Target, an RNA-binding S4 domain-containing protein: MRVDLFLKKLGILKRKETKEASIFLENKKIKPSHRLKGGELLKILTGESEIELEVIEIPPGNVKKKEREKYVRIIKRKRITSKENRDEFLKWVFGD

Starting nanobody, numbered sequentially along the chain: QVQLVESGGGLAKPGGSLRLSCVATGTILSLKVLGWYRQAPGKDRELVAEINLKGKTKYADSVKGRFTISRDDAKNAVYLQMSDLKSEDTAVYYCNIQDFDLSSPPLIVYDYWGQGTRVTVSS

Predicted structure:
């Protein structure tokens, strides 16, 4: 399965993000058409996020949202919070 | 970079107890929230418990009074004491660390996840 299709089917990337994403296998950039075998460690960079994940196995077809963990494990995610959400996060982080 | 190692899962009977542990290695900023999430077969991942920098806790309603989250910052560890286990607690349990970078707006949050430890509760 192509890496771009895999990331889309598992909800890692939206269709709009596929053209912007840079995909790395073992720190080397790969094409969106690169075919996955299972067991790969990927880093995906978009304009707003960084995701590190493990490809557990290649799905045979369509994937239900609740079954995604069978095929992919998220290791790390960088998130940028909105200005409005920043104060709420800090209130929780430092609150008593 | 940051690696999370979960342990303590296994098979339990209803009414039993388990203690989950998660130890983080690597470079972690001091501003962190620690948590446990779970995902049952065919369900979405859900928050079980979170603990903030000052030790304040949040729990899912389904686990309040039965589960206790704690942290040991000297060991970079988070624990989940699970008591009065029920069949609906059967899931894969994931350790989570949220590391906050306040150096500039906007706020950046780094989520780190473990591989998960399986808990099965059956009669």
């Amino acid at each position: 399965m192509r890496v771009d299709l895999f990331l889309k089917k598992l909800g890692i990337l939206k269709r709009k993000e596929t053209k912007e994403a840079s995909i790395f296998l073992e720190n080397k950039k790969i094409k969106p058409s690169h075919r996955l075998k299972g067991g790969e460690l990927l880093k995906i960079l978009t304009g707003e996020s960084e995701i590190e994940l493990e490809v557990i196995e290649i799905p045979p077809g369509n994937v239900k949202k609740k079954e995604r963990e069978k095929y992919v494990r998220i290791i790390k995610r960088k998130r940028i919070t909105s200005k409005e959400n920043r104060d709420e996060f800090l209130k929780w982080v430092f609150g008593d | 970079q940051v690696q999370l190692v979960e342990s303590g899962g296994g098979l339990a009977k209803p009414g039993g107890s388990l203690r989950l542990s998660c130890v983080a290695t690597g470079t972690i900023l001091s501003l962190k929230v620690l948590g446990w999430y779970r995902q049952a077969p065919g369900k979405d991942r859900e928050l079980v418990a979170e603990i903030n920098l000052k030790g304040k806790t949040k729990y899912a309603d389904s686990v309040k009074g039965r589960f206790t989250i704690s942290r040991d910052d000297a060991k970079n560890a988070v624990y989940l004491q699970m008591s009065d286990l029920k069949s609906e607690d059967t899931a894969v349990y994931y350790c989570n660390i949220q590391d906050f970078d306040l150096s500039s707006p906007p706020l950046i949050v780094y989520d780190y996840w473990g591989q998960g430890t399986r808990v099965t509760v059956s009669s």

Every structure and outcome here reflects how a prediction model sees the interface, and none comes from an experiment.

## Variant 1

What does Lys56→Arg/Pro106→Arg/Asp111→Glu do to the starting nanobody? In CDR2, Lys56 lies against target Trp92 and Asp96. In CDR3, Pro106 touches target Ile80, while Asp111 pairs backbones with target Arg77 and forms a salt bridge with Arg79.

Result: The combination is predicted to be helpful and becomes the running best. Those contacts persist, Arg106 adds a salt bridge to target Glu48, and the longer Glu111 rests against Arg79. Better charge pairing may explain the gain, though no mutation is tested alone.

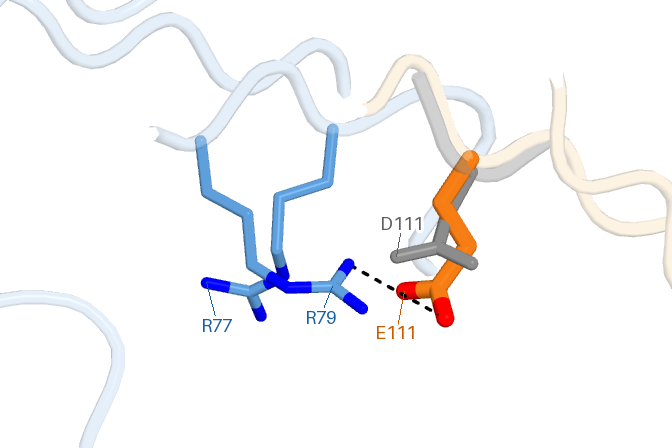
Asp111→Glu beside target Arg77 and Arg79, with the old side chain gray, the new one orange and target residues blue. In every panel, a dashed line is a polar contact in that particular model; the description keeps to bonds found in a majority of the models.

## Variant 2

How does Leu102→Asp/Leu107→Trp fare in CDR3? Leu102 touches target Leu90 and Phe94. Leu107 pairs backbones with target Thr81 and nestles against Arg86, Phe89 and Leu90.

Result: It ranks lower and is dropped. Asp102 finds no stable partner, and Trp107 loses Phe89. A charge and a bulky ring probably suit this hydrophobic helix face less well than the leucines.

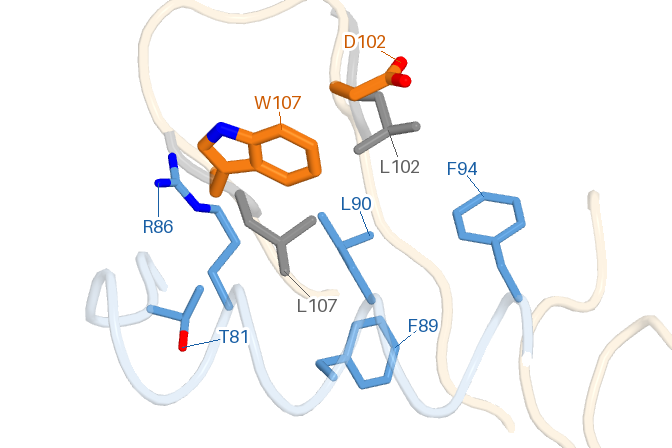
Leu102→Asp/Leu107→Trp with target Thr81, Arg86, Phe89, Leu90 and Phe94.

## Variant 3

What about Leu102→Asp/Arg106→Ile? Leu102 covers target Leu90 and Phe94, and Arg106 reaches target Glu48 and Ile80.

Result: By the model, this variant is less likely to bind, so variant 1 stays. Asp102 now forms a salt bridge with target Arg86, while Ile106 keeps only Ile80. The new bridge apparently cannot repay the loss of the old one and of the leucine's contacts.

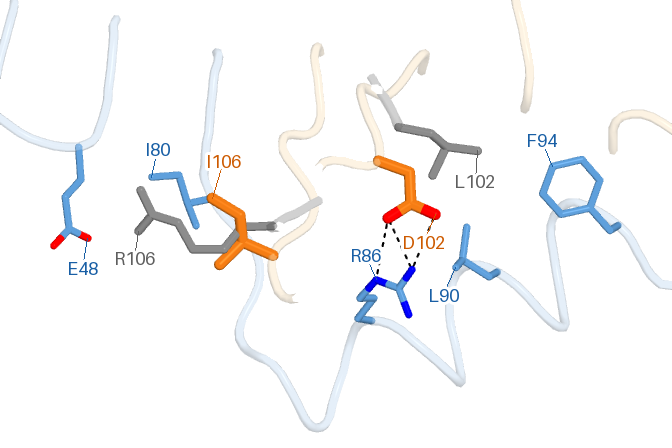
Leu102→Asp/Arg106→Ile with target Glu48, Ile80, Arg86, Leu90 and Phe94.

## Variant 4

What follows from Lys58→Met/Leu107→Gln? Lys58 in CDR2 leans on target Trp92, and Leu107 meets target Thr81, Arg86, Phe89 and Leu90.

Result: The pair is predicted to be harmful and is set aside. Met58 still touches Trp92, but Gln107 trades Phe89 and Leu90 for target Lys83, plausibly because a polar amide covers hydrophobic surface poorly. The nanobody's Glu50 also loses its hydrogen bond to Trp92.

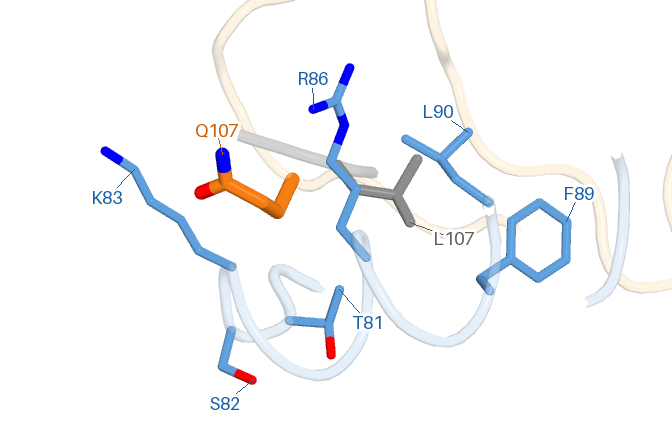
Leu107→Gln with target Thr81, Arg86, Phe89 and Leu90.

## Variant 5

How does the model view Asn52→Leu/Val109→Trp? Asn52 in CDR2 hydrogen-bonds to the target backbone at Trp92 and Gly95. Val109 in CDR3 pairs backbones with target Arg79 and touches Phe89.

Result: The pair is predicted to be harmless, ranking about level, and is not kept. Leu52 touches target Trp92 and Val93 without the hydrogen bonds, and Trp109 holds Arg79 but loses Phe89. Small gains elsewhere may offset these losses.

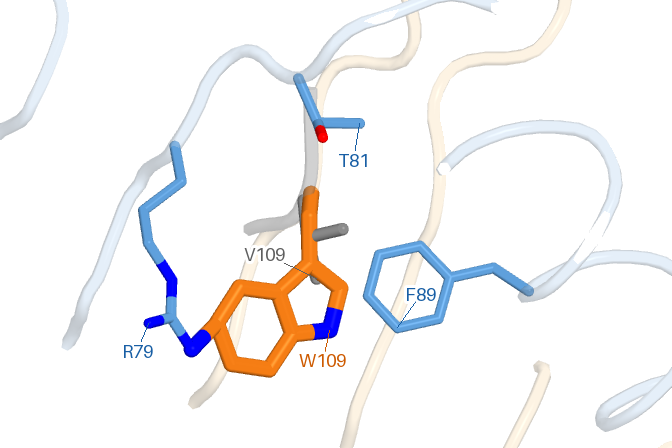
Val109→Trp with target Arg79, Thr81 and Phe89.

## Variant 6

What is the effect of Arg106→Lys/Tyr110→His in CDR3? Arg106 contacts target Glu48 and Ile80, and Tyr110 lies along target Lys78.

Result: The variant ranks lower, leaving variant 1 in place. Both new residues keep the same partners, including the salt bridge, so the contacts do not explain the drop.

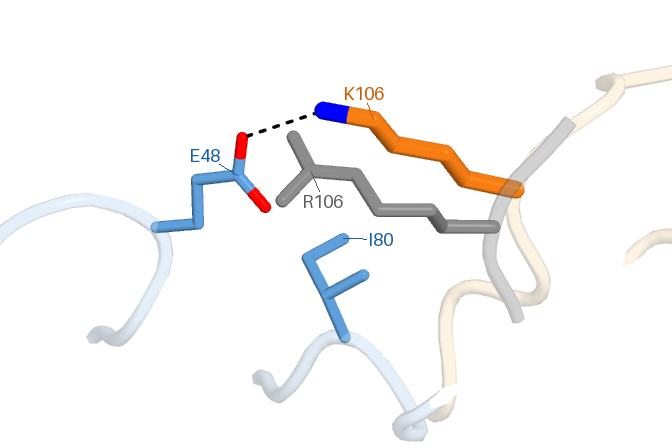
Arg106→Lys with target Glu48 and Ile80.

## Variant 7

Where does Phe100→His/Tyr110→Pro lead? Phe100 in CDR3 sits against target Phe89, Val93 and Phe94, and Tyr110 against target Lys78.

Result: It is predicted to be very harmful and is discarded. The model cannot place the nanobody reliably. Proline may distort the stretch that pairs with the target's strand, and histidine is a more polar partner for the hydrophobic cluster; either could be responsible.

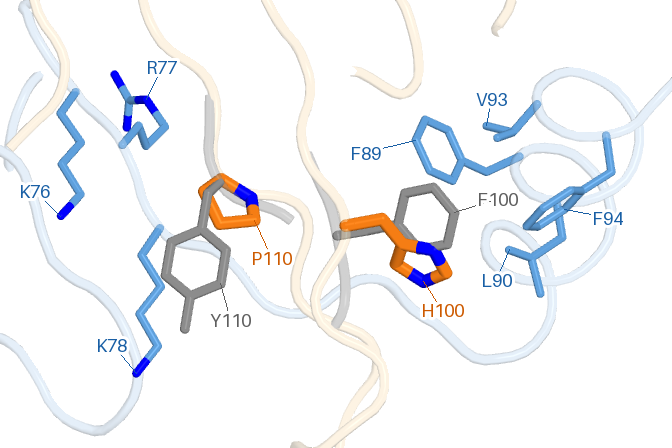
Phe100→His/Tyr110→Pro overlaid on the earlier pose, with target Lys78, Phe89, Val93 and Phe94.

## Variant 8

What does Glu50→Phe/Leu53→Tyr do in CDR2? Glu50 hydrogen-bonds to target Trp92, and Leu53 touches target Val93 and Phe94.

Result: The model finds binding less likely, and variant 1 remains. Both rings touch the same target residues as their predecessors, but Phe50 cannot accept the tryptophan's hydrogen bond, which may contribute.

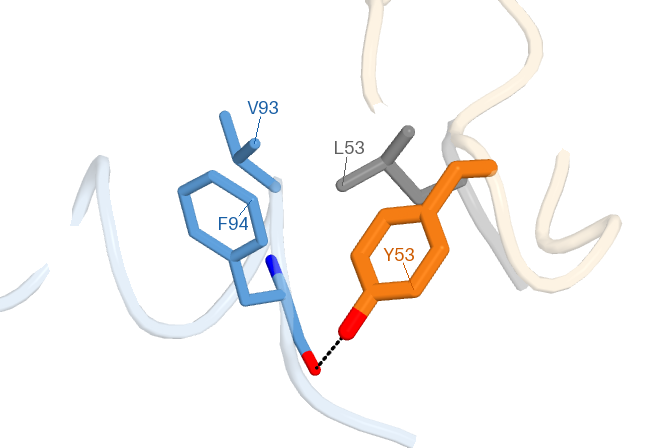
Leu53→Tyr with target Val93 and Phe94.

## Variant 9

How does Lys32→Val/Val109→Thr compare? Lys32 in CDR1 only grazes target Val93. Val109 pairs backbones with target Arg79 and rests on Arg79 and Phe89.

Result: It ranks higher and becomes the running best. Val32 settles against target Val93 and Phe94, while Thr109 keeps just the backbone pairing. Replacing a charge with a small nonpolar group beside the hydrophobic patch is a plausible reason, though the two effects are not separated.

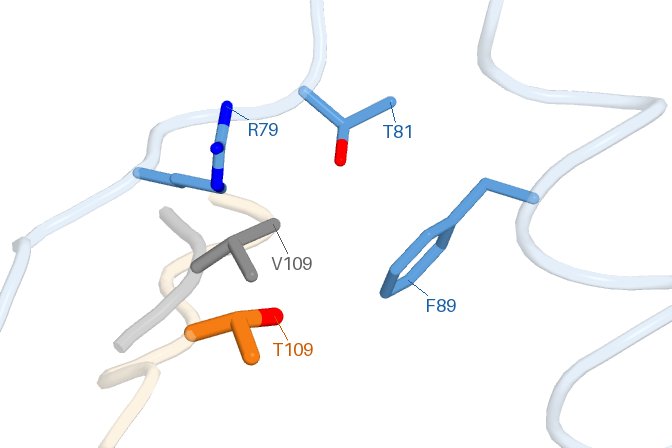
Val109→Thr with target Arg79, Thr81 and Phe89.

## Variant 10

What comes of Leu29→Phe/Leu34→Met/Leu53→Ile? Leu29 and Leu34 in CDR1 have no lasting contact with the target, and Leu53 touches target Phe94.

Result: The trio ranks far lower, so variant 9 stays. Ile53 keeps Phe94 and the new CDR1 residues remain off the target, but the nanobody's Val32 and Phe100 both lose Phe94. Altered packing inside the nanobody may shift its loops.

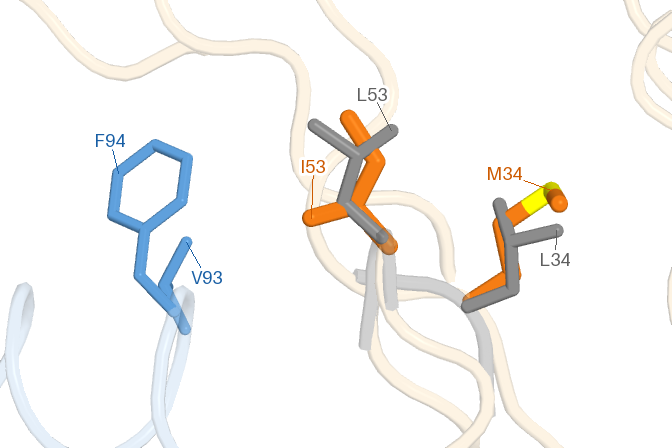
Leu34→Met/Leu53→Ile with target Val93 and Phe94.

## Variant 11

And Leu53→Ile/Lys58→Thr, both in CDR2? Leu53 rests on target Phe94, and Lys58 on target Trp92.

Result: This variant is more likely to bind, by the model, and takes over as the running best. Ile53 retains Phe94, and Thr58 leaves the target. The nanobody's Gln98 now reaches Trp92, and its Asn52 gains a hydrogen bond to the backbone of target Val93, so the loop may seat better. The result also points to the CDR1 mutations as variant 10's likely problem.

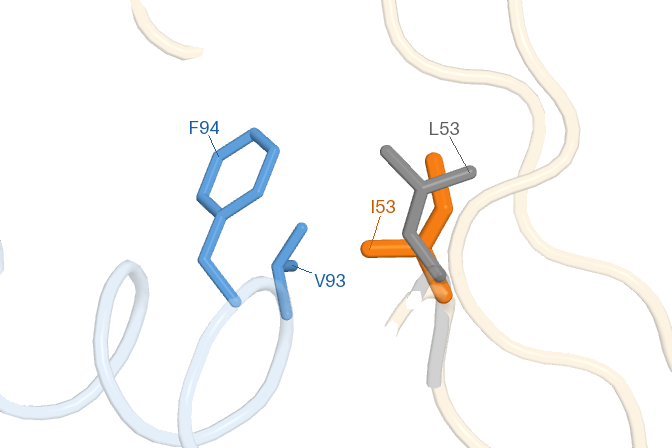
Leu53→Ile with target Val93 and Phe94.

## Variant 12

What happens with Ile53→Leu/Arg56→Tyr? Ile53 touches target Phe94. Arg56 hydrogen-bonds to the backbone of target Lys91 and lies against Asp96.

Result: The model predicts considerable harm, and variant 11 stays. Leu53 keeps Phe94, but Tyr56 makes no lasting contact, and hydrogen bonds from the nanobody's Glu50 and Asn52 disappear. Since leucine served at 53 earlier, losing arginine near the target's acidic end is the likelier cause.

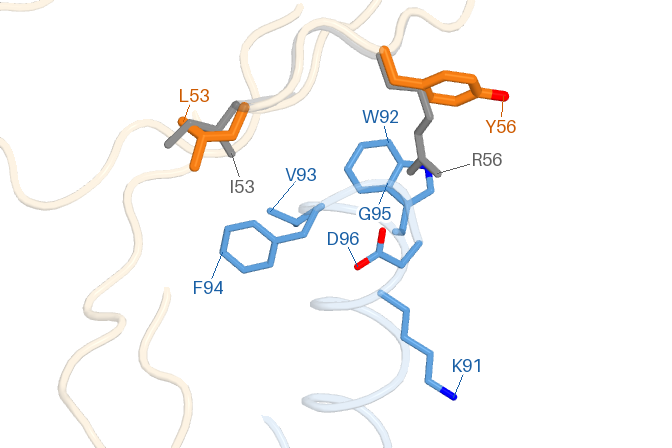
Ile53→Leu/Arg56→Tyr with target residues Lys91 through Asp96.

## Variant 13

How does Arg56→Lys/Ile108→Ser turn out? Arg56 contacts target Lys91 and Asp96, and Ile108 in CDR3 lies against target Lys78.

Result: It ranks much lower and is not kept. Lys56 still touches Asp96 but lacks the hydrogen bond to Lys91, and Ser108 only brushes the target's strand. Serine offers little packing and favors strands less than isoleucine does, so both mutations may cost something.

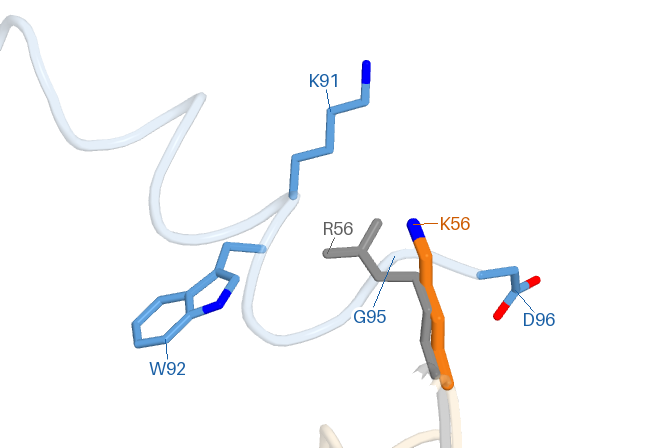
Arg56→Lys with target Lys91, Trp92, Gly95 and Asp96.

## Variant 14

What does Glu50→Leu/Leu102→Phe/Arg106→Tyr bring? Glu50 hydrogen-bonds to target Trp92, Leu102 now just skims target Phe94, and Arg106 forms its salt bridge with target Glu48.

Result: Binding becomes far less likely in the model, and the variant is dropped. Leu50, Phe102 and Tyr106 touch target Trp92, Phe94 and Ile80 respectively. That packing seems a poor exchange for the lost hydrogen bond and salt bridge.

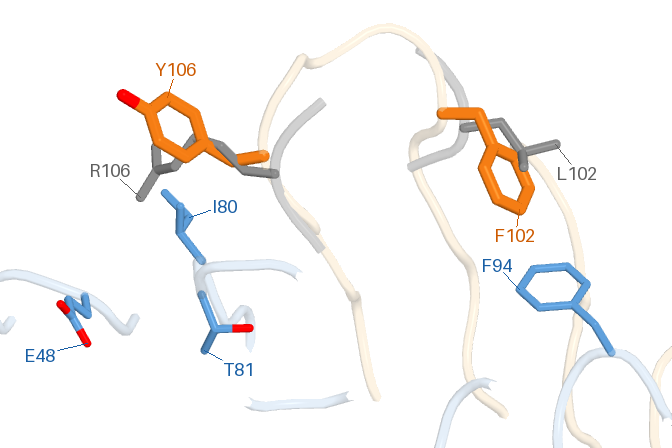
Leu102→Phe/Arg106→Tyr with target Glu48, Ile80, Thr81 and Phe94.

## Variant 15

How does Ile108→Ser/Tyr112→Phe fare in CDR3? Ile108 rests on target Lys78, and Tyr112 on target Lys76.

Result: The pair is predicted to be very harmful, so variant 11 holds. Phe112 keeps Lys76, while Ser108 touches target Ile80 instead of Lys78. A second steep drop with Ser108 suggests that isoleucine matters here, though the missing tyrosine hydroxyl could contribute.

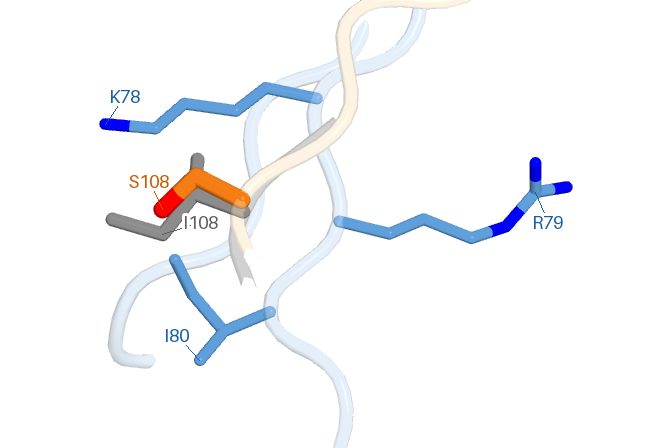
Ile108→Ser with target Lys78, Arg79 and Ile80.

## Variant 16

What about Lys54→Tyr/Glu111→Gln? Lys54 in CDR2 touches target Phe94 and Gly95. Glu111 pairs backbones with target Arg77 and forms a salt bridge with Arg79.

Result: It ranks far lower and is discarded, with no dependable binding position emerging. Each mutation removes a charge that complements the nearby target surface, which may be why, but their shares are unknown.

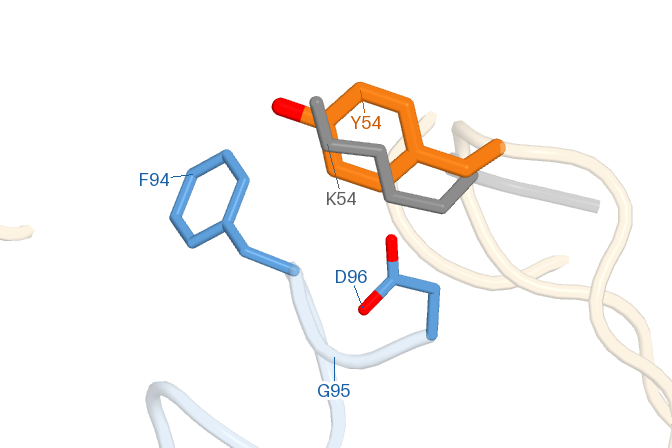
Lys54→Tyr overlaid on the earlier pose, with target Phe94, Gly95 and Asp96.

## Variant 17

What does Leu107→Phe/Thr109→Asp/Tyr112→Phe do in CDR3? Leu107 and Thr109 pair backbones with target Thr81 and Arg79, respectively, and both touch target Phe89. Tyr112 lies on target Lys76.

Result: By the model it is much less likely to bind, and variant 11 remains. Asp109 gains a salt bridge to Arg79 and Phe112 keeps Lys76, but both 107 and 109 lose Phe89, and some CDR2 hydrogen bonds vanish. A larger ring and a charge may disturb the fit around Phe89.

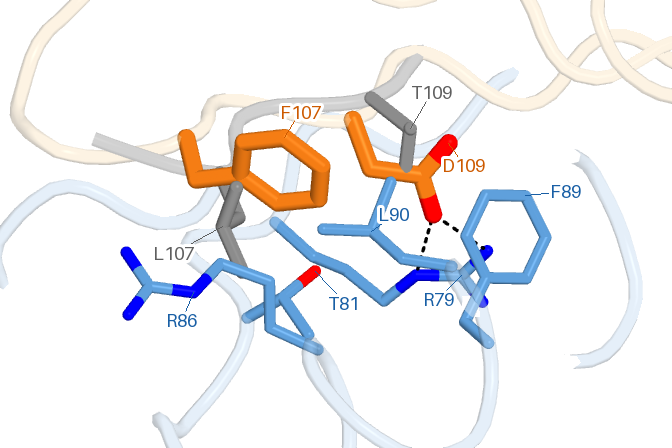
Leu107→Phe/Thr109→Asp with target Arg79, Thr81, Arg86, Phe89 and Leu90.

## Variant 18

Where does Arg56→Trp/Tyr110→Gln/Glu111→Asp lead? Arg56 contacts target Lys91 and Asp96, Tyr110 lies along target Lys76 and Lys78, and Glu111 holds target Arg77 and Arg79.

Result: The trio is predicted to be very harmful and is dropped; the model settles on no trustworthy arrangement. Asp111 formed the salt bridge in the starting design, so suspicion falls more on losing Arg56 or Tyr110.

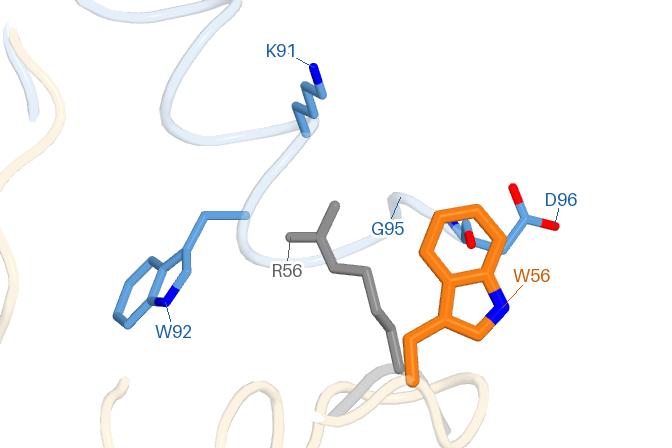
Arg56→Trp overlaid on the earlier pose, with target Lys91, Trp92, Gly95 and Asp96.

## What the predictions favor

The overall best is variant 11, carrying Lys32→Val/Leu53→Ile/Lys56→Arg/Lys58→Thr/Pro106→Arg/Val109→Thr/Asp111→Glu. It ranks far above the start, with a confidently predicted interface.

Final sequence: QVQLVESGGGLAKPGGSLRLSCVATGTILSLVVLGWYRQAPGKDRELVAEINIKGRTTYADSVKGRFTISRDDAKNAVYLQMSDLKSEDTAVYYCNIQDFDLSSPRLITYEYWGQGTRVTVSS

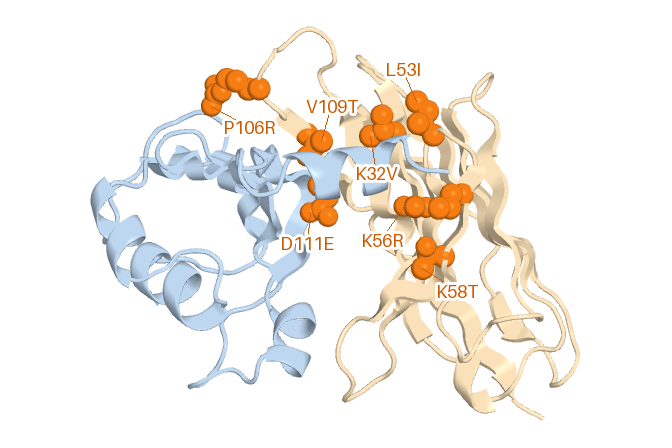
The final complex, with the target pale blue, the nanobody pale orange and side chains that differ from the start as orange spheres.

The predictions favor a binder that grips two features. Along the target's strand, nanobody positions 107, 109, 111 and 113 pair backbones with Thr81, Arg79, Arg77 and Ile75. Ile108, Tyr110 and Tyr112 lie against target Lys78 and Lys76, an acid at 111 meets target Arg79, and Arg106 reaches target Glu48.

On the target's last helix, Phe89, Trp92, Val93 and Phe94 suit nonpolar partners: the nanobody's Val32, Val33, Ile53, Phe100 and Leu107. Around them, the model favors Glu50 for hydrogen bonding to Trp92, and Lys54 and Arg56 near the target's acidic end. Asn52 bonds to the backbone there but appears replaceable.

Because the mutations come in groups, the cautions are inferences. The predictions argue against proline or serine in the paired strand, aspartate at 102, aromatic or polar replacements for Leu107, changing Leu29 and Leu34 together, and trading the charges at 50, 54, 56, 106 or 111 for neutral side chains.